How do you get a small protein to grip a surface where greasy side chains lie interleaved with exposed backbone and scattered charges? That is the problem posed by this site on FabZ, the 3-hydroxyacyl-[acyl-carrier-protein] dehydratase. Covering nonpolar surface generally pays, but every polar group that loses its water needs a new partner.

The target's sequence: MLDIKKIKEILPHRYPFLLVDRVISVEEGKKVTAIKNVTANEEFFNGHFPEYPVMPGVLIVEALAQTSGIAMMQSEANKGKIGLFAGIDGCRFKRQVVPGDQLLLEAEITRMRGAIAKAKVKATVEGDLVCEAEIMFALSDLPK

The starting design, a minibinder of 76 residues: GGEEFKKLLEKIREAFEKFKKNPTKENLIEFLKAVLEFLLKFAGEFDFDFSEETNKVAKEIISAIHYAYYVYIANN

Computed backbone of the complex, before any changes:
């Protein structure tokens, strides 16, 4: 289990785009399960038209990408590298996400070859599928 | 996308290039605000299956967010 302090040591993201609140499990550094509590106070709800707040789908994907980043950084071989988002395939949204929902974020690294990593990702709320996709990352050294 | 979609996306790109040239906290905040403005107006563009065009935009935005935070920490 990783709390927000440990997550901030792994991910560079901060307000308003740090979208992983807690890691609840890590399997052999390849599969991570995490949560994001979606609240009425999210910056991306700072607009009221339409009159009901819905979490943007691209930010659900961003949360899954951050979860994948945590999974990739469990390997010592990746220390000092960054995972740049390189693509997304088969992205489907099955349910809207609103204030009061807790996203369960699952990321499994399915391929890591050279500088390319792929992750199978899924988000659920109370067991309902929200989003699934495959995400591709390019592993790179941090620009100086 | 329409004219405003393209305008707000270009605002993100301009702020991102400015941040890359000089990765200060002020320039990071300007970039993040441009991203938020875009998302608040066009959140619905990303709520279904990604078209090829939507996929390219999502890739650009998500990549820029990741890059900006990594570069900011590395320089600050």
């Amino acid at each position: 289990m990783l709390d927000i302090k440990k997550i901030k040591e792994i991910l560079p993201h901060r307000y308003p785009f740090l979208l992983v609140d807690r890691v609840i499990s890590v399997e052999e550094g390849k599969k991570v399960t995490a949560i994001k509590n979606v609240t009425a106070n999210e910056e991306f709800f700072n607009g009221h038209f339409p009159e009901y707040p819905v979490m943007p789908g691209v930010l659900i994907v961003e949360a899954l990408a951050q979860t994948s980043g945590i999974a990739m950084m469990q390997s010592e071989a990746n220390k000092g590298k960054i995972g740049l988002f390189a693509g997304i395939d088969g992205c489907r949204f099955k349910r809207q996400v609103v204030p009061g929902d807790q996203l369960l974020l699952e990321a499994e690294i399915t391929r890591m070859r050279g500088a390319i990593a792929k992750a199978k990702v899924k988000a659920t709320v109370e067991g309902d599928l929200v989003c699934e996709a495959e995400i591709m990352f390019a592993l790179s050294d941090l620009p100086k | 996308g329409g004219e405003e979609f393209k305008k707000l996306l270009e605002k993100i790109r301009e702020a991102f290039e400015k941040f890359k040239k000089n990765p200060t906290k002020e320039n990071l905040i300007e970039f993040l605000k441009a991203v938020l403005e875009f998302l608040l107006k066009f959140a619905g563009e990303f709520d279904f299956d990604f078209s090829e065009e939507t996929n390219k935009v999502a890739k650009e935005i998500i990549s820029a967010i990741h890059y900006a935070y990594y570069v900011y920490i590395a320089n600050n």

Every structure here was modeled, and every verdict on binding is a prediction from that model, not a measurement.

At the start, the binder's second helix lay against the target's F17, F44, V58 and L59. The loop after it reached the target's C91 and F93, and the third helix ran from the target's strand around F85 to its loop around H13. Each trial was made on the current lead, meaning the best design so far, and compared with it.

Applied to the starting binder, I62W was predicted to be highly detrimental to binding. The isoleucine, on the third helix, had nestled among the target's V58, V61 and F85. With tryptophan there, the complex could not be modeled reliably, so we can only infer that the double ring was too bulky for that space.

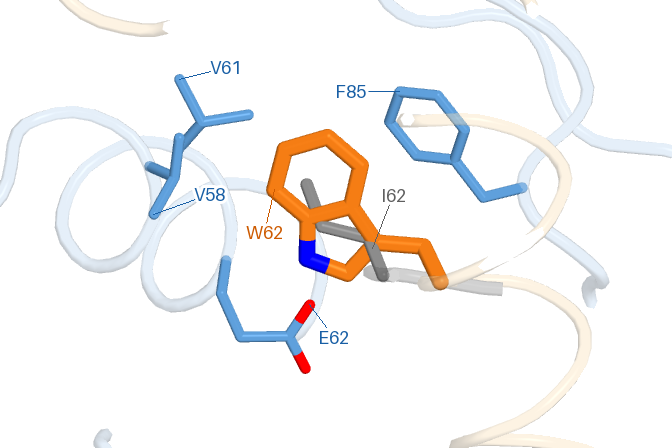
I62W, with the old side chain in gray, the new one in orange, and target residues V58, V61, E62 and F85 in blue. Throughout, dashed lines are the polar contacts of just the one model drawn; the discussion ignores those that don't recur across predictions.

The variant with N55K and Y69A, both on the third helix, showed a loss in predicted affinity. The asparagine had hydrogen-bonded to the backbone of the target's I88, which lysine merely grazed. The tyrosine had lain against the target's P12, H13, R14 and F17 and bonded to the backbone of R14 and Y15, whereas alanine reached only P12 and H13. Either loss could have mattered.

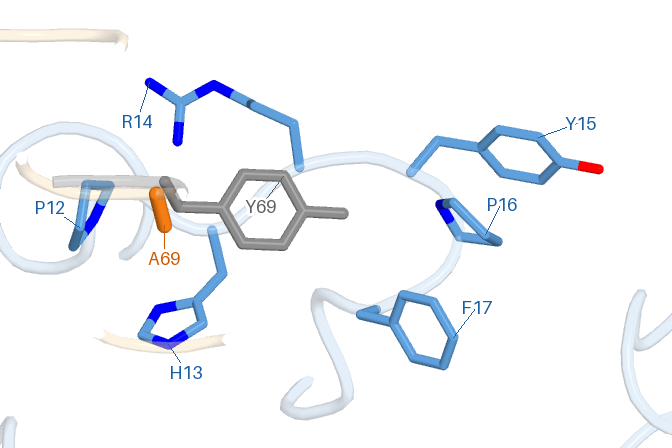
Y69A, beside the target's loop from P12 to F17.

Now, when it came to Y69S on its own, predicted binding got worse. The model gave no dependable placement for this variant. Serine has a hydroxyl just as tyrosine does, but presumably holds it too close to the helix to reach the target's backbone, and it has no ring to cover the surface in between.

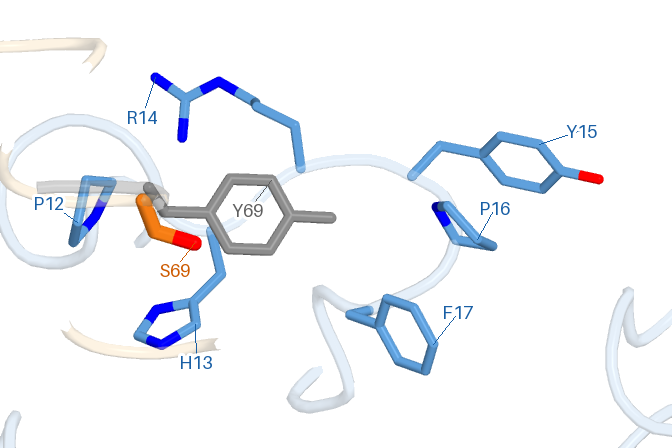
Y69S, with target residues including H13, R14 and Y15.

Together, L40M and Y69Q were predicted to weaken binding. On the second helix, methionine traded leucine's contact with the target's F44 for one with H48. Glutamine did part of the tyrosine's job, touching the target's H13 and bonding to the backbone of R14, but it let go of P12, Y15 and F17. Other contacts slipped too, including the hydrogen bond from the binder's H66 to the target's H13, so the cost may have been spread around.

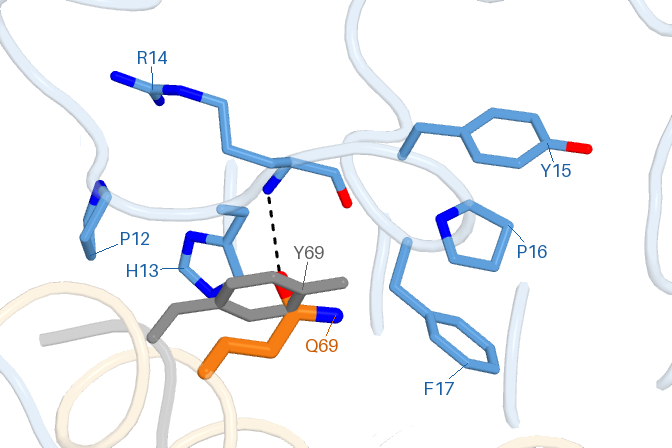
Y69Q, facing target residues P12 through F17.

Pairing H66T with Y69G gave a drop in computed affinity. The histidine, on the third helix, had hydrogen-bonded to the target's H13 and E62. Threonine kept the first bond, lost the second and picked up a contact with the target's L84. Glycine, having no side chain, only brushed the target's P12. The missing ring looked the likelier cause, although this trial could not separate the two changes.

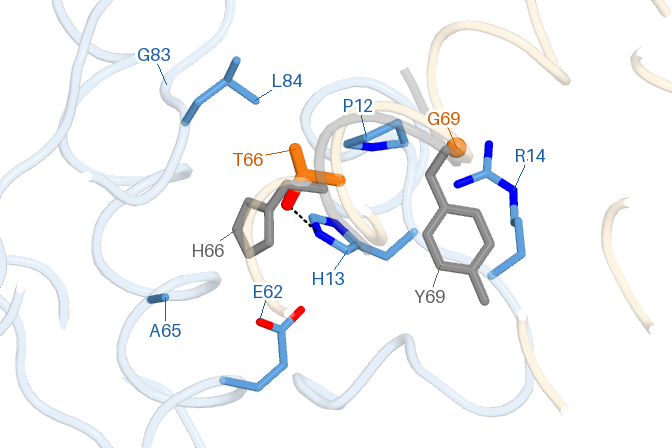
H66T and Y69G, with target residues including P12, H13, E62 and L84.

With L39F and F50I, modeled binding got worse. The leucine, on the second helix, had fitted against the target's F17, V58 and L59, while the loop phenylalanine had rested on its V61, I88, C91 and F93. No trustworthy structure emerged for the variant. Since both replacements were still hydrophobic, the result suggested that size and shape mattered at one or both positions.

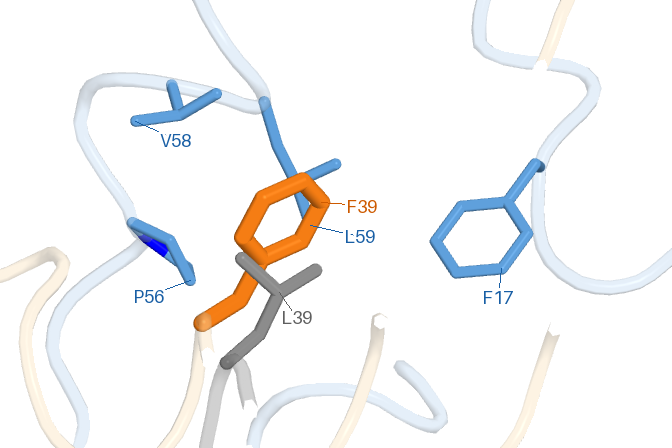
L39F, among target residues F17, P56, V58 and L59.

The single change L39R was predicted to do severe damage to binding. Again the binder could not be placed with confidence, but think about what had surrounded that leucine: a phenylalanine, a valine and another leucine from the target. None of those side chains can compensate a charge, so burying arginine there would probably be expensive.

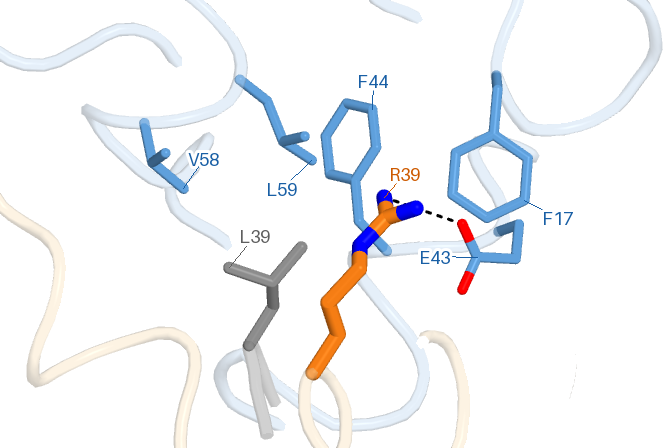
L39R, with target residues F17, E43, F44, V58 and L59.

The next trial combined L36Y and K59Y, and predicted affinity fell. On the second helix, Y36 gave up the target's P16 but added F44, along with hydrogen bonds to the backbone of E43 and F44. On the third, Y59 stayed on the target's F85 and reached G87, but lost the lysine's bond to the backbone of A86. With gains as well as losses, the contacts did not clearly explain the result.

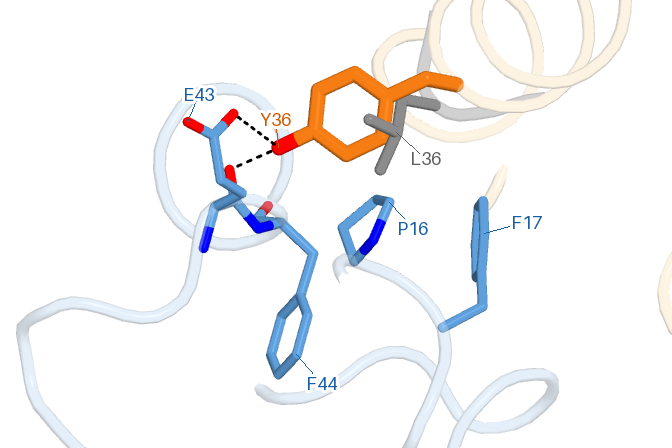
L36Y, next to target residues P16, F17, E43 and F44.

As for D47Y together with H66T, predicted binding got better. The loop aspartate had offered just a hydrogen bond to the backbone of the target's G57. Tyrosine spread across the target's V54, M55, P56, G57, I60 and Q96 and bonded to the backbone of V97. Threonine again bonded to the target's H13 and touched L84. The broad new packing was a plausible source of the gain, but neither change was tested alone. Both were carried forward in the current lead.

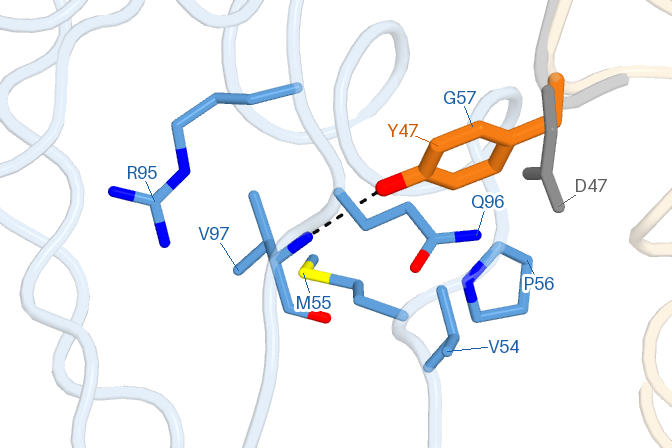
D47Y, with target residues V54 to G57 and R95 to V97.

Applied to this new lead, L36Y and F46Y were predicted to be detrimental to binding. Y36 kept the leucine's contacts with the target's F17, E43 and F44 and added P16, while Y46, in the loop, leaned on the target's V58 as phenylalanine had. Those contacts gave no reason for the loss, though L36Y had now appeared in two losing pairs.

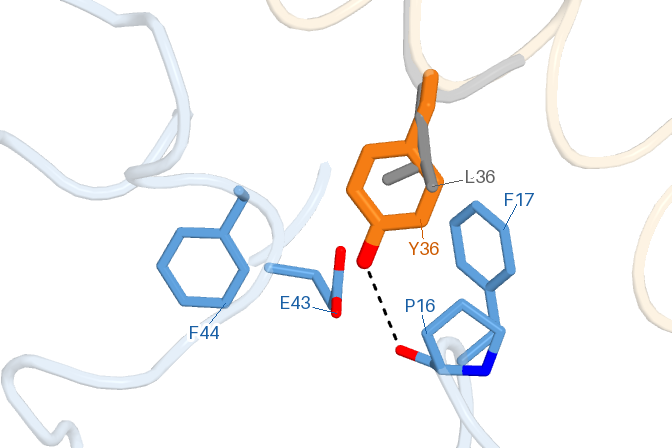
L36Y, shown against the target's P16, F17, E43 and F44.

The variant carrying F46Y and Y69D showed a large loss in predicted affinity. Its position on the target was too uncertain to read. F46Y only added a hydroxyl near the target's V58, whereas Y69D replaced the ring lying along the target's H13 loop with a short, charged group. A carboxylate cannot donate a hydrogen bond as tyrosine can, which made Y69D the stronger suspect.

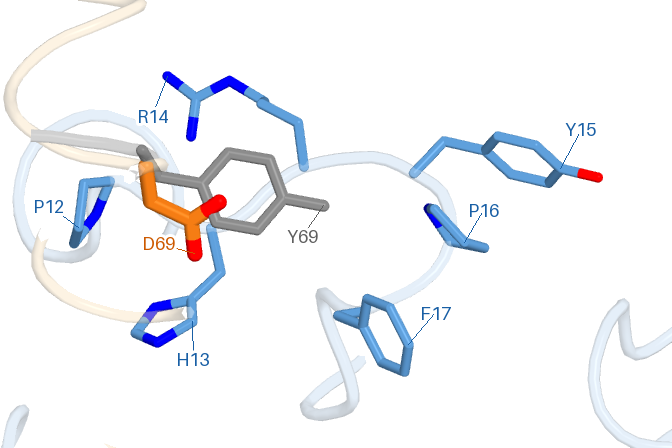
Y69D, laid onto the earlier design's pose, with target residues P12 through F17.

When it came to L39E with Y69F, computed binding weakened. Phenylalanine preserved the ring's packing on the target's P12, H13, R14 and F17, but the backbone hydrogen bonds went with the hydroxyl. Glutamate, meanwhile, sat against the target's nonpolar P56, V58 and L59. It is tempting to read this as the value of one hydroxyl, but the poorly matched charge could equally have been responsible.

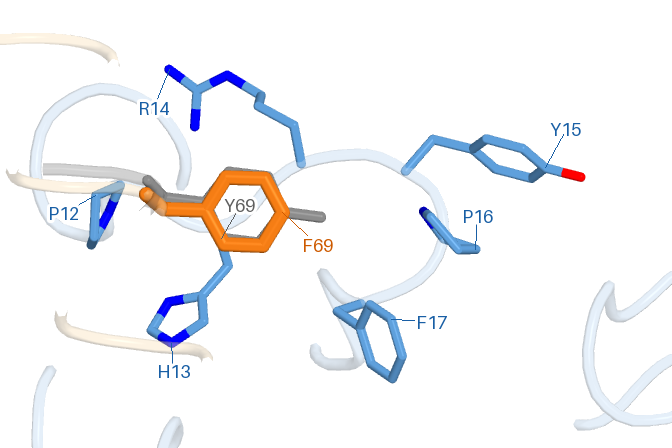
Y69F, alongside target residues including P12, R14, Y15 and F17.

The combination of L32A and L39K was predicted to be very harmful to binding. The binder's L32, on the second helix, had covered the target's F17, and its L39 had met the target's V58 and L59. There was no reliable model of the new contacts. Alanine probably left F17 less covered, and lysine fitted a pattern, since every variant with a charge at position 39 had fared badly.

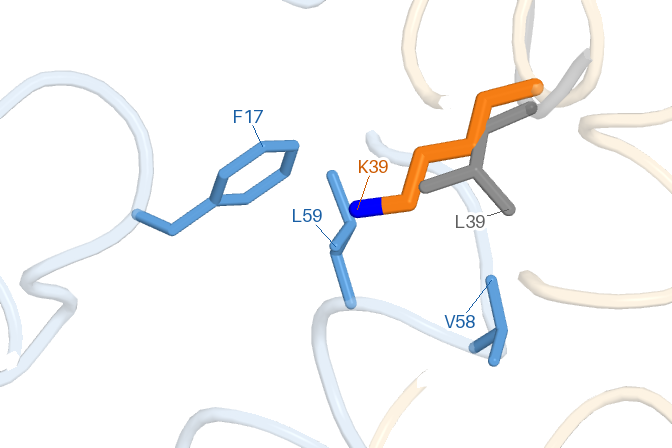
L39K, superimposed on the earlier design's pose, with target residues F17, V58 and L59.

For N55H with I65Y, the verdict was a steep fall in predicted affinity. On the third helix, the asparagine had touched the target's I88 and bonded to its backbone, and the isoleucine had rested on the target's F17. Both replacements brought larger, rigid rings that may have crowded the interface, but without a credible structure that remained a guess.

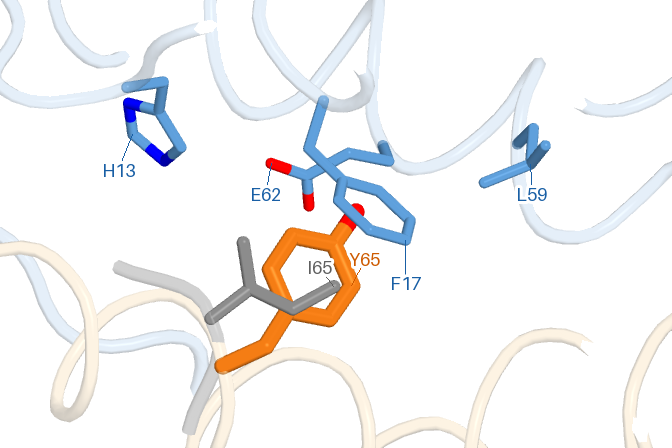
I65Y, with target residues H13, F17, L59 and E62.

With Y69G by itself, modeled binding got much worse. The model could not settle the binder on the target. Glycine removed both the ring that had packed along the target's H13 loop and the hydroxyl, and it may also have loosened the helix. Because the current lead already contained T66, this time the loss belonged to position 69 alone.

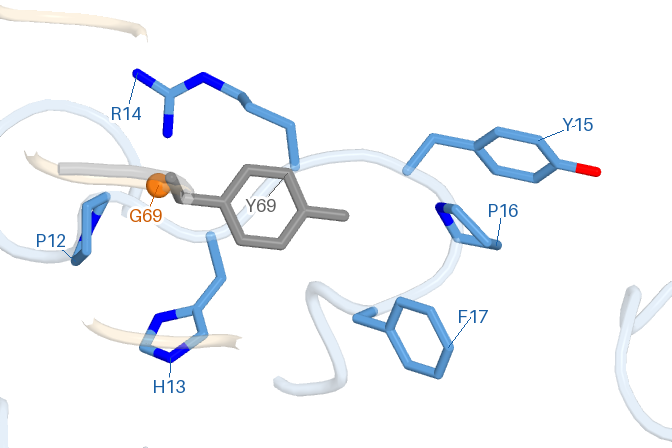
Y69G, by the target's P12, H13, R14, Y15, P16 and F17.

Applied to the current lead, L40R was predicted to be beneficial for binding. Leucine had simply touched the target's F44. Arginine formed a salt bridge with the target's E43, hydrogen-bonded to the backbone of E43 and N46, and also engaged H48. Compare that with arginine at position 39. One step along a helix turns a side chain by about a hundred degrees, apparently enough here to move from a greasy patch to polar partners. R40 was kept.

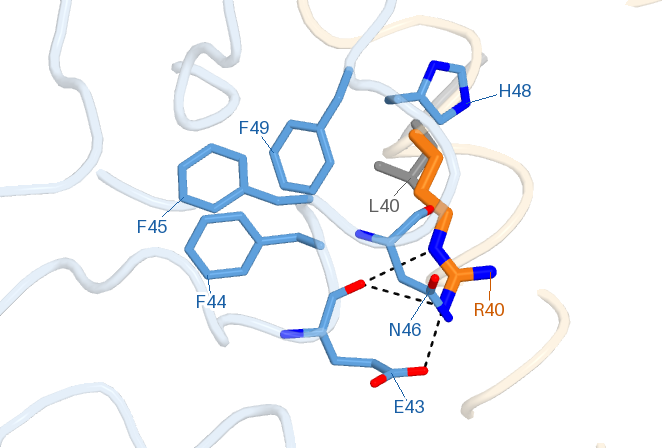
L40R, with target residues including E43, F44, N46 and H48.

The F50W variant, judged against the target, showed a large gain in predicted affinity. In the current lead, phenylalanine had contacted the target's V61, C91 and F93. Tryptophan held on to those, extended to V58 and I88, and made a main-chain hydrogen bond with the backbone of C91. Nearby, the backbones of the binder's A43 and the target's G57 also paired up. The larger ring seemed to fill this hollow more completely and seat the surrounding chain better. This variant became the current lead.

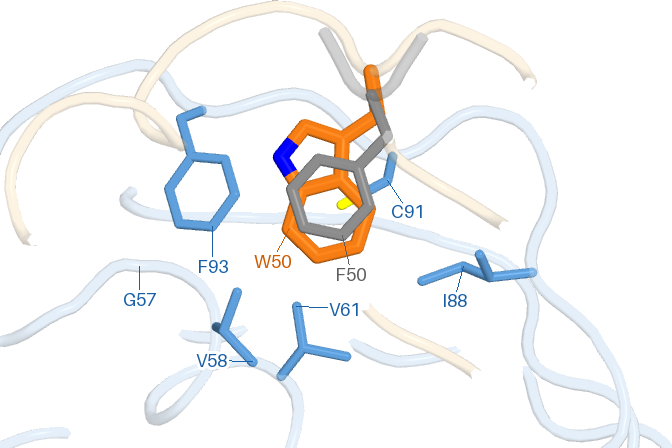
F50W, among target residues including V58, V61, I88, C91 and F93.

Turning to I73K, predicted binding stayed about where it was. The isoleucine, near the end of the third helix, had touched the target's P12. Lysine lost that contact and brought its positive charge near the target's R14. You might expect a penalty, but perhaps water screened the charges at this edge of the interface. The change was not kept.

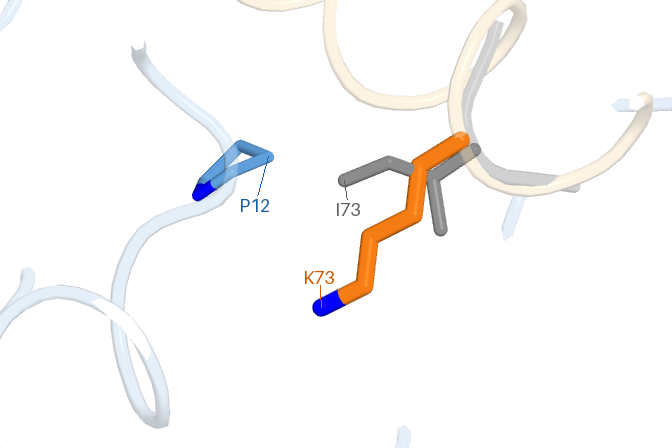
I73K, beside target residue P12.

Making A43P and W50F together was predicted to hurt binding. Proline still touched the target's P56, but the backbone bond to G57 was gone. The restored phenylalanine found no consistent contact with the target, and the binder's Y47 slipped off the target's V54, M55 and R95. Undoing the tryptophan probably explained much of this, though proline may also have distorted the helix leading into the loop.

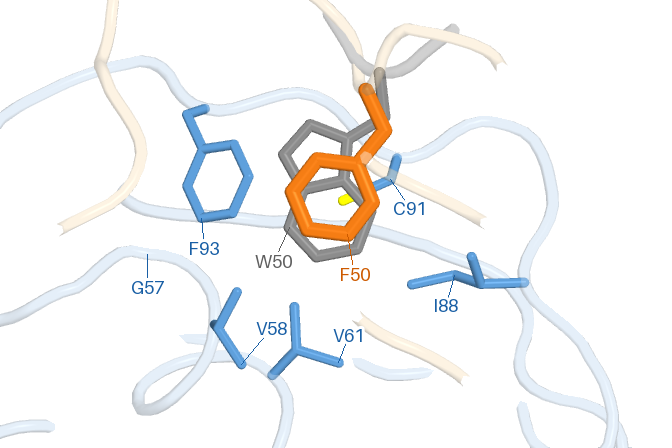
W50F, with target residues including V61, I88, C91 and F93.

So the best design overall was the one from the F50W trial, carrying L40R, D47Y, F50W and H66T. It was predicted to bind far better than the start, and its interface was modeled with confidence.

Its sequence: GGEEFKKLLEKIREAFEKFKKNPTKENLIEFLKAVLEFLRKFAGEFYFDWSEETNKVAKEIISAITYAYYVYIANN

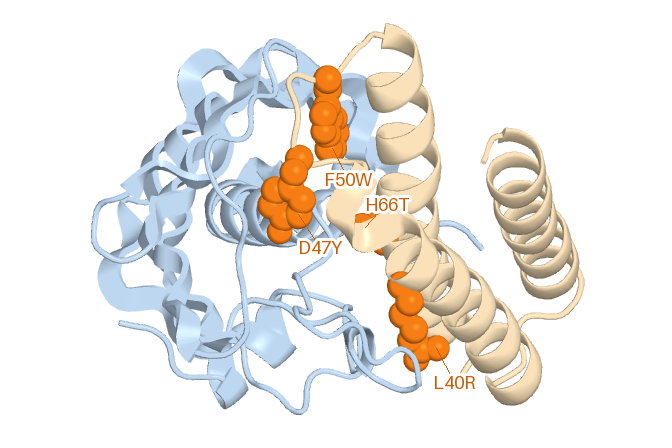
The whole final complex, with the target in pale blue, the binder in pale orange and the side chains that differ from the start as orange spheres.

What, then, did this target want from a binder? The predictions favored large aromatic side chains where packing and backbone hydrogen bonds came together. The clearest cases were tryptophan at 50, against the target's V61, C91 and F93, and tyrosine at 69, along the target's P12 to F17. They also favored arginine at 40, within reach of the target's E43, and tyrosine at 47 with threonine at 66, though the evidence for those two came only as a pair.

Between those anchors, the predictions favored medium-sized aliphatic side chains: leucine at 39 and isoleucine at 62, both against the target's V58. Leucines at 32 and 36 and isoleucine at 65 covered the target's F17, and N55 and K59 of the binder held the target's strand backbone, although none of these was varied alone. Position 73 tolerated lysine. The things to avoid, by these predictions, were a charge at 39, a bulky ring at 62, and the loss of the tyrosine at 69.